# Mutating a nanobody against a Chryseobacterium RNase A-like domain

The target is an RNase A-like domain-containing protein from an unclassified Chryseobacterium, and the sequence here may be just one domain of it. The binding site runs along a helix, through a loop and onto a strand.

Target sequence: MATSVTPAPAEASTFTNEAVAESVIRSTIRSNRTAIKSWLKGSNSVDNLVLEYNGVNNIGRGIMRNTGIINELNNARIVLKSNGSGNYFILTAFPK

Starting nanobody: QVQLQESGGGLVQPGGSLRLSCAASGSTSGIDNMGWYRQDPGKGRELVALIIRDGNLVYAGSVKGRFTISRDNAKNTVYLEMSSLKPEDTAVYYCNAGRKVDDDSDEIFWGQGTQVTVSS

Structure prediction before any mutation:
Amino acid sequence: MATSVTPAPAEASTFTNEAVAESVIRSTIRSNRTAIKSWLKGSNSVDNLVLEYNGVNNIGRGIMRNTGIINELNNARIVLKSNGSGNYFILTAFPK
Amino acid sequence: QVQLQESGGGLVQPGGSLRLSCAASGSTSGIDNMGWYRQDPGKGRELVALIIRDGNLVYAGSVKGRFTISRDNAKNTVYLEMSSLKPEDTAVYYCNAGRKVDDDSDEIFWGQGTQVTVSS
Repeated sequence: MATSVTPAPAEASTFTNEAVAESVIRSTIRSNRTAIKSWLKGSNSVDNLVLEYNGVNNIGRGIMRNTGIINELNNARIVLKSNGSGNYFILTAFPK
Repeated sequence: QVQLQESGGGLVQPGGSLRLSCAASGSTSGIDNMGWYRQDPGKGRELVALIIRDGNLVYAGSVKGRFTISRDNAKNTVYLEMSSLKPEDTAVYYCNAGRKVDDDSDEIFWGQGTQVTVSS
């Protein structure tokens, strides 16, 4: 799976490792399968689909750019981009 | 089984506004997303707007800034506020709902459609 992870502007974040990132992304896509199908159903170009992962275990860390404070993060955001032909790719995914 | 009923369509002049409503009834538990599509005869259905259960929204580029989707979960109803309407917005508008049945299956339901006509 190819993914692009983009940190938040005021906070840089990263998943614990690649395996955790893949597991979070896969779980998020499975949980939102119906919404993804609806999003892809049209024959037209649409906005990216933003999906939220909400977990109870640590899946990554954030560091505040102005203070250096490190936060353990349980949640993530996954952004999908439609290719206009009924398929999509993961534009970015990051802990938050 | 989910039934979707659209209302609020009609004839309006360019620049006008309409509010579409779509009420879901029947076995509505598990509805995961709701949205609006539109279609002219002989063309594919175009996604107009979608709202998913976490509240995130999707719009077609052609309607962004002019249309607003919202949802009243207590009434199982989705709305489309349409403003600054253009002749290109003329279409039959269909309500759509996605329902998660179990981990490996889901269902998509369509309304009967409501006509929106923007004509000078």

All complexes here are computer models, and every binding outcome is a prediction drawn from them. Numbering is sequential along each chain, with no antibody scheme. Each step mutates the best design so far, called the parent, and is compared with it.

## Step 1: glutamate in place of Asp102

The binder's Asp102, in CDR3, hydrogen-bonds through its backbone to the target's Arg33. With glutamate here, the binder is predicted to hold the target just like the parent.

Glu102 has no lasting contact, but the binder's Lys100 picks up the target's Ser31. Small gains and losses seem to cancel, and the parent stays.

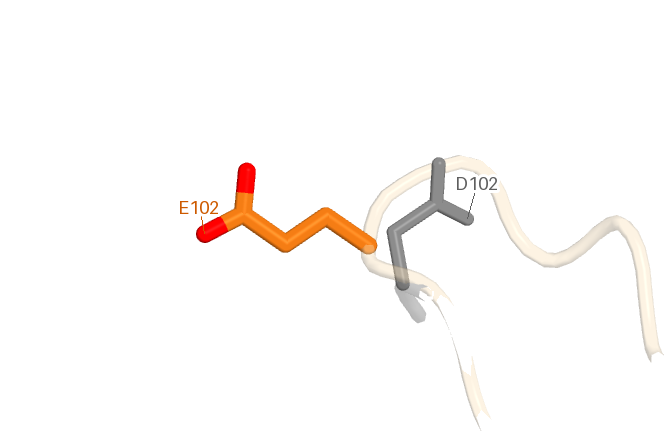
Glutamate in place of Asp102, old side chain gray and new one orange; target residues, blue in these close-ups, are too distant to appear. Only one of the repeated predictions is pictured each time, with dashes for its possible hydrogen bonds; some don't hold up in repeat predictions, and the text doesn't count them.

## Step 2: alanine in place of Val58

Val58, in CDR2, packs against the target's Trp39, Val46, Asp47 and Leu49. When it comes to alanine here, predicted binding gets better.

Ala58 only grazes those residues. The binder's Gly61 gains a backbone hydrogen bond with the target's Ser45, while its Arg45 loses those to the target's Ser43. A smaller side chain may let the target loop settle differently. Ala58 is carried forward.

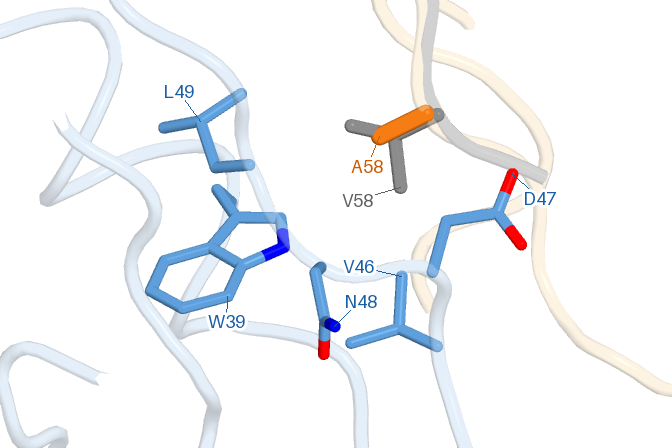
Alanine in place of Val58, with target Trp39, Val46, Asp47, Asn48 and Leu49.

## Step 3: phenylalanine in place of Leu50, serine in place of Gly98

Leu50, in CDR2, rests on the target's Trp39, and Gly98, in CDR3, skims its Thr34. With both mutations included, the binder is expected to fall far short of the parent.

The nanobody docks differently, with Phe50 on the target's Thr34 and Ala35 and Ser98 still skimming Thr34. Either larger side chain could be crowding the helix.

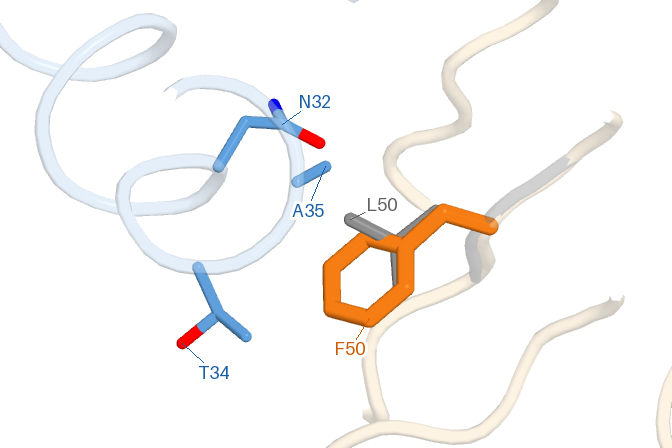
Phenylalanine in place of Leu50, with target Asn32, Thr34 and Ala35, the old binder overlaid on the new pose.

## Step 4: leucine in place of Asn33, tryptophan in place of Ser105

The binder's Asn33, in CDR1, hydrogen-bonds to the target's Thr34 and Ser38 and touches Ala35. The backbone of Ser105, in CDR3, bonds to the target's Arg33. Next to the parent, this variant is predicted to bind far worse.

No reliable pose emerges. Leucine cannot make the amide's hydrogen bonds, and tryptophan may disturb CDR3, but their effects cannot be separated.

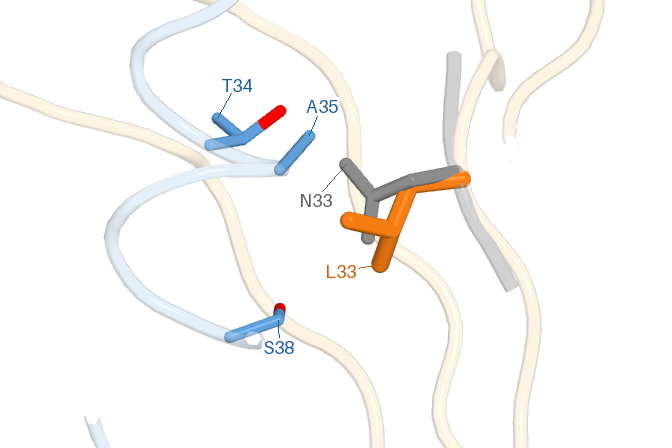
Leucine in place of Asn33, overlaid on the earlier pose with target Thr34, Ala35 and Ser38.

## Step 5: asparagine in place of Asp54

Asp54, in CDR2, lies against the target's Glu52. When asparagine is introduced, the modelled complex is much weaker.

Asn54 hardly reaches Glu52. You might expect removing a negative charge beside a glutamate to help, and the contacts do not explain so large a loss.

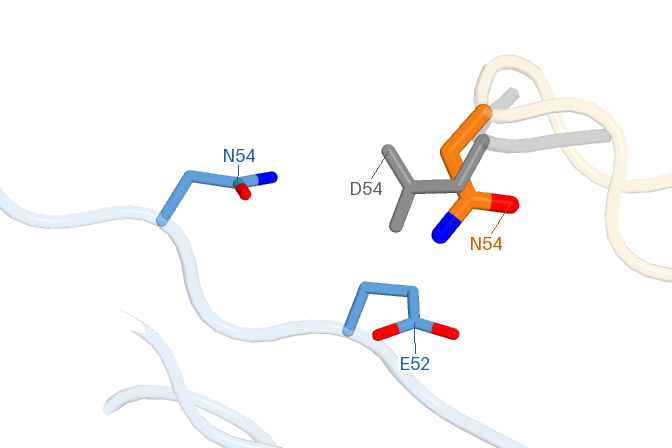
Asparagine in place of binder Asp54, with the target's Glu52 and its own Asn54.

## Step 6: asparagine in place of Asp106

Asp106, in CDR3, forms salt bridges with the target's Arg33 and Lys37 and packs against Thr34. The prediction for asparagine is a far looser binder than the parent.

The pose changes, taking Asn106 to the target's Asn87 and Tyr88. Asparagine keeps roughly the same shape without the charge, so the salt bridges probably help anchor CDR3 on the helix.

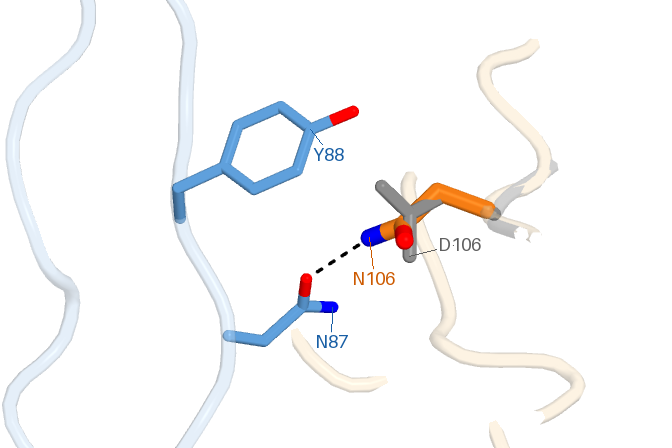
Asparagine in place of Asp106, with target Asn87 and Tyr88, the old binder overlaid on the new pose.

## Step 7: isoleucine in place of Asn33, glutamate in place of Lys100

The binder's Asn33 bonds to the target's Thr34 and Ser38, while Lys100, in CDR3, brushes Arg30, Ser31, Arg33 and Thr34. With this pair, the binder is predicted to hold the target much more loosely.

The model finds no convincing placement. Losing the amide is a plausible cause, though Glu100 may contribute.

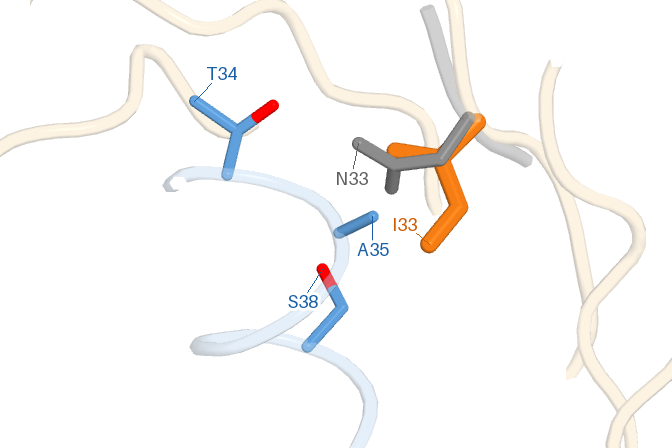
Isoleucine in place of Asn33, overlaid on the earlier pose with target Thr34, Ala35 and Ser38.

## Step 8: proline in place of Lys100, glutamate in place of Asp103

Lys100 only brushes the helix. Asp103, also in CDR3, forms a salt bridge with the target's Arg30 and a backbone hydrogen bond to its Arg33. As for this pair, computed binding improves.

Both new residues touch the target only lightly, so contacts do not explain the gain. Proline may stiffen the loop, and it removes a positive charge near two arginines, but neither mutation is tested alone. Both join the parent.

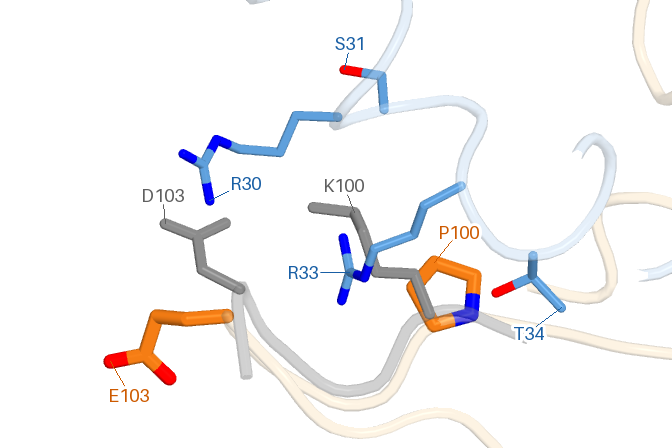
Proline in place of Lys100 and glutamate in place of Asp103, with target Arg30, Ser31, Arg33 and Thr34.

## Step 9: isoleucine in place of Gly98

The binder's Gly98 sits just within reach of the target's Thr34. With isoleucine there, expect the binder to underperform the parent by a wide margin.

There is no dependable pose. A branched side chain may not fit, or CDR3 may need glycine's backbone freedom. Either would also be consistent with the serine variant in step 3.

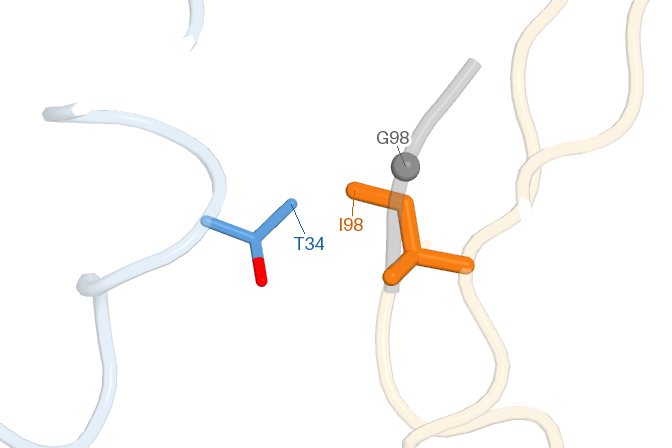
Isoleucine in place of Gly98, with target Thr34.

## Step 10: aspartate in place of Asn33

In this parent, the binder's Asn33 touches the target's Ala35 and hydrogen-bonds to Ser38. Compared with it, the aspartate variant binds far worse in the prediction.

Its placement is uncertain. Aspartate is about the same size but charged, and normally cannot donate a side-chain hydrogen bond, which suggests that the neutral amide matters.

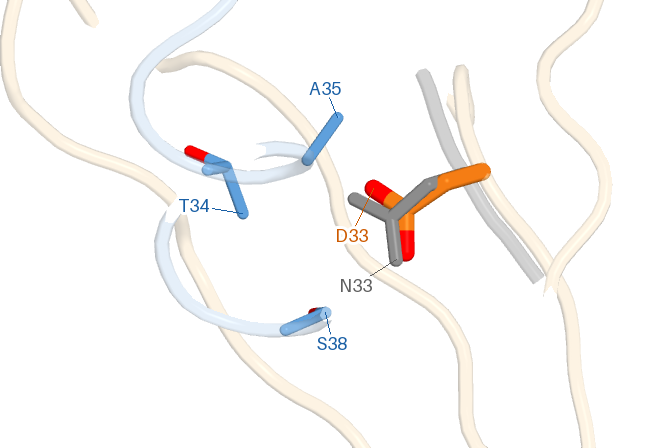
Aspartate in place of Asn33, overlaid on the earlier pose with target Thr34, Ala35 and Ser38.

## Step 11: lysine in place of Asn33

The mutation again replaces the binder's contact with the target's Ala35 and Ser38. Once lysine goes in, the predicted complex is weaker.

The binder takes another pose, with Lys33 against the target's Thr34. Lysine can donate hydrogen bonds, but is probably too long to stand in for asparagine, and it brings positive charge to an already basic helix.

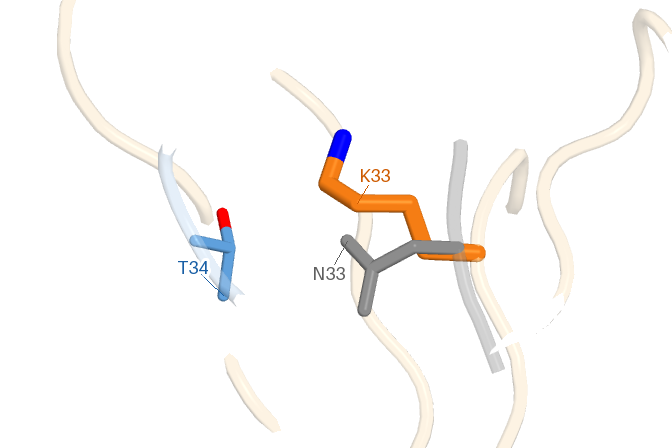
Lysine in place of Asn33, with target Thr34, the old binder overlaid on the new pose.

## Step 12: glutamate in place of Asp102, leucine in place of Asp106

The binder's Asp102 backbone bonds to the target's Arg33, and Asp106 pairs with Arg33 and Lys37 and bonds to Thr34. This variant is likely much looser than the parent, going by the model.

No trustworthy pose results. Glu102 made little difference in an earlier parent, so suspicion falls on losing the Asp106 charge, as in step 6.

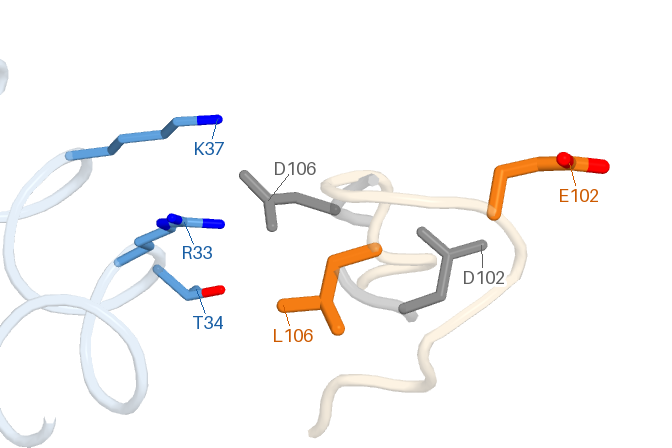
Glutamate in place of Asp102 and leucine in place of Asp106, with target Arg33, Thr34 and Lys37.

## Step 13: threonine in place of Asn33

The binder's Asn33 meets the target's helix at Ala35 and Ser38. With threonine, the predicted grip on the target is far looser.

Thr33 merely grazes the target's Thr34, and the pose shifts, pulling the binder's Leu50 off Trp39 and its Tyr37 off Lys41. Threonine is polar, but perhaps too short to reach Ser38.

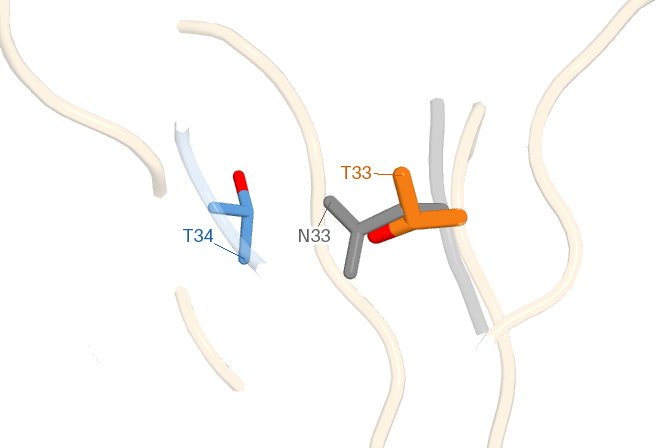
Threonine in place of Asn33, with target Thr34, the old binder overlaid on the new pose.

## Step 14: tyrosine in place of Leu50, leucine in place of Asn56

The binder's Leu50 packs on the target's Trp39. Asn56, also in CDR2, hydrogen-bonds to the target's Glu52 and Val50 backbone. With these two, modelled binding gets much worse.

The binder has no well-defined pose. Leucine cannot keep the bonds to the strand, and an aromatic ring at 50 may be too bulky, as suspected in step 3. Either could be responsible.

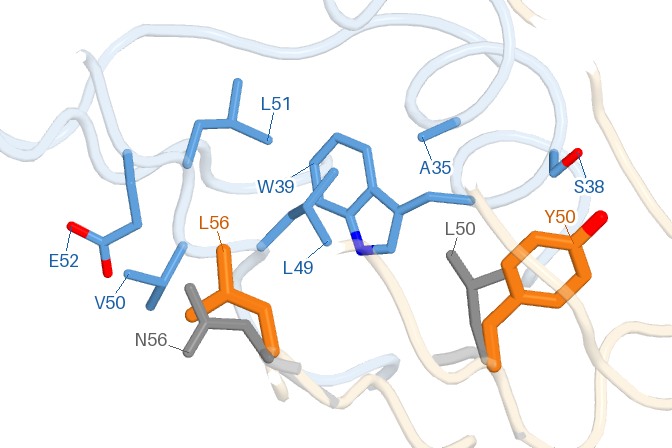
Tyrosine in place of Leu50 and leucine in place of Asn56, overlaid on the earlier pose with target residues including Trp39, Val50 and Glu52.

## Step 15: aspartate in place of Ile108

Ile108, in CDR3, makes only glancing contact with the target's Thr34 in this parent. As long as aspartate is included, the binder is predicted to outbind the parent.

Asp108 forms a salt bridge with the target's Lys41. The gain probably comes from trading an underused hydrophobic side chain for a charge that complements the helix. Asp108 is kept.

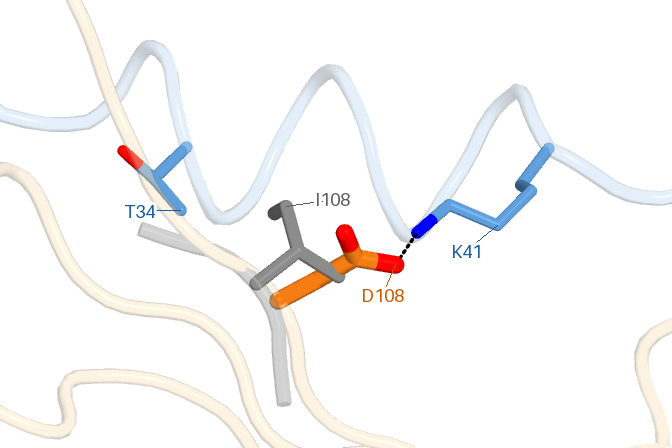
Aspartate in place of Ile108, with target Thr34 and Lys41.

## Step 16: tryptophan in place of Asn33, proline in place of Asp54

The binder's Asn33 contacts the target's Ala35 and Ser38, and its Asp54 lies against Glu52. Set beside the parent, this variant is predicted to bind far worse.

Trp33 covers the target's Thr34, Ala35 and Ser38 and bonds to the Thr34 backbone, but Pro54 has no stable contact. The binder's Ile52 also leaves Leu49, and its Trp110 leaves Lys41. The ring may wedge the surfaces apart, or proline may distort CDR2.

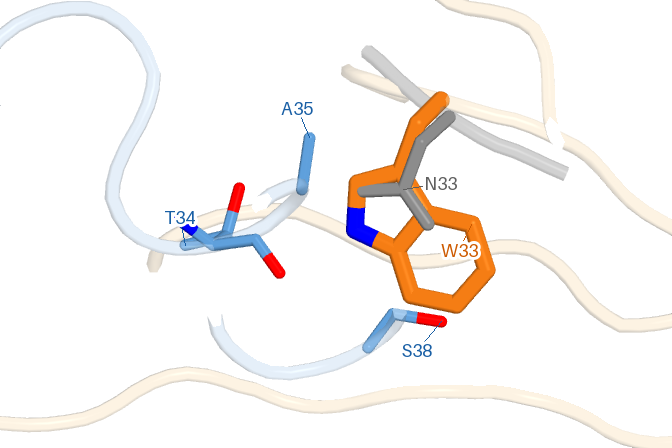
Tryptophan in place of Asn33, with target Thr34, Ala35 and Ser38.

## Step 17: glutamine in place of Ile52

The binder's Ile52, in CDR2, packs between the target's Ala35 and Leu49. When glutamine is introduced, the computed complex is weaker.

The nanobody adopts a different pose, with Gln52 touching the target's Ser31 and hydrogen-bonding to Asn32. A polar amide presumably suits the original hydrophobic patch poorly.

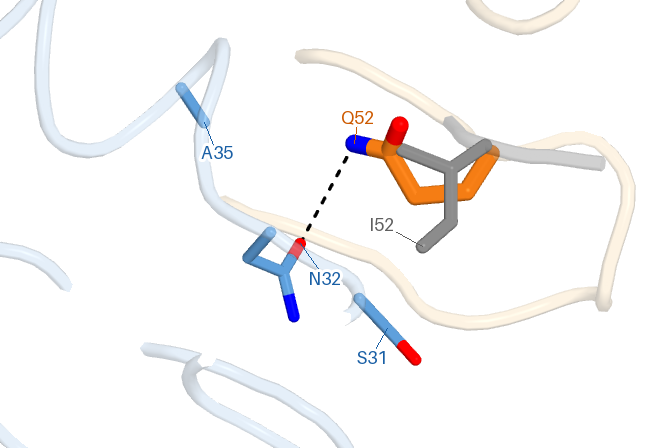
Glutamine in place of Ile52, with target Ser31, Asn32 and Ala35, the old binder overlaid on the new pose.

## The resulting design

The best design is the one from step 15, carrying Ala58, Pro100, Glu103 and Asp108. It is predicted to bind far better than the starting nanobody, with a confidently modelled interface.

Final nanobody: QVQLQESGGGLVQPGGSLRLSCAASGSTSGIDNMGWYRQDPGKGRELVALIIRDGNLAYAGSVKGRFTISRDNAKNTVYLEMSSLKPEDTAVYYCNAGRPVDEDSDEDFWGQGTQVTVSS

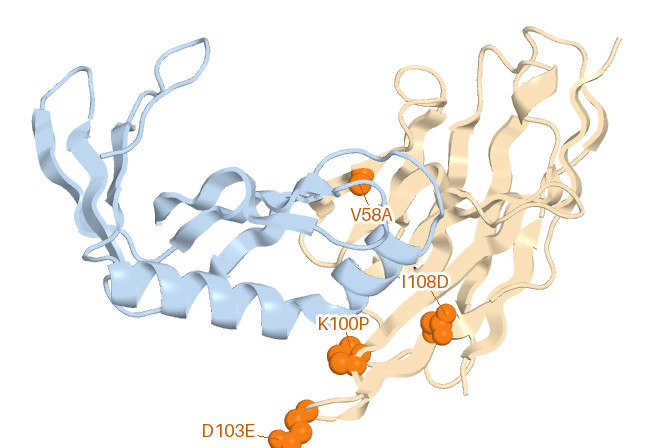
The final complex, target pale blue and binder pale orange, with side chains that differ from the start as orange spheres.

## What this target wants from a binder

The predictions favor an acidic CDR3 along the target's basic helix, where Asp104 pairs with Arg30, Asp106 with Lys37 and Asp108 with Lys41. They also favor Pro100 and Glu103 as a pair, while position 102 accepts either aspartate or glutamate.

At the center, they favor the binder's Asn33, a compact neutral amide bonded to the target's Ser38; no variant replacing it keeps up. Beside it, aliphatic Leu50 and Ile52 cover the target's Trp39, Ala35 and Leu49. The binder's Asn56 bonds to the strand, Asp54 is preferred for unclear reasons, and a small alanine at 58 does better than valine.

The framework contributes too, though it is never mutated here: Tyr37 and Trp110 lie against the target's Lys41, Leu47 covers Trp39 and Val46, and Lys64 pairs with Asp47.

The models argue against neutralizing Asp106 or Asp54, replacing Asn33, adding bulk at Gly98 or making Ile52 polar. Aromatics at binder position 50 and leucine at 56 also look risky, although they appear only alongside other mutations.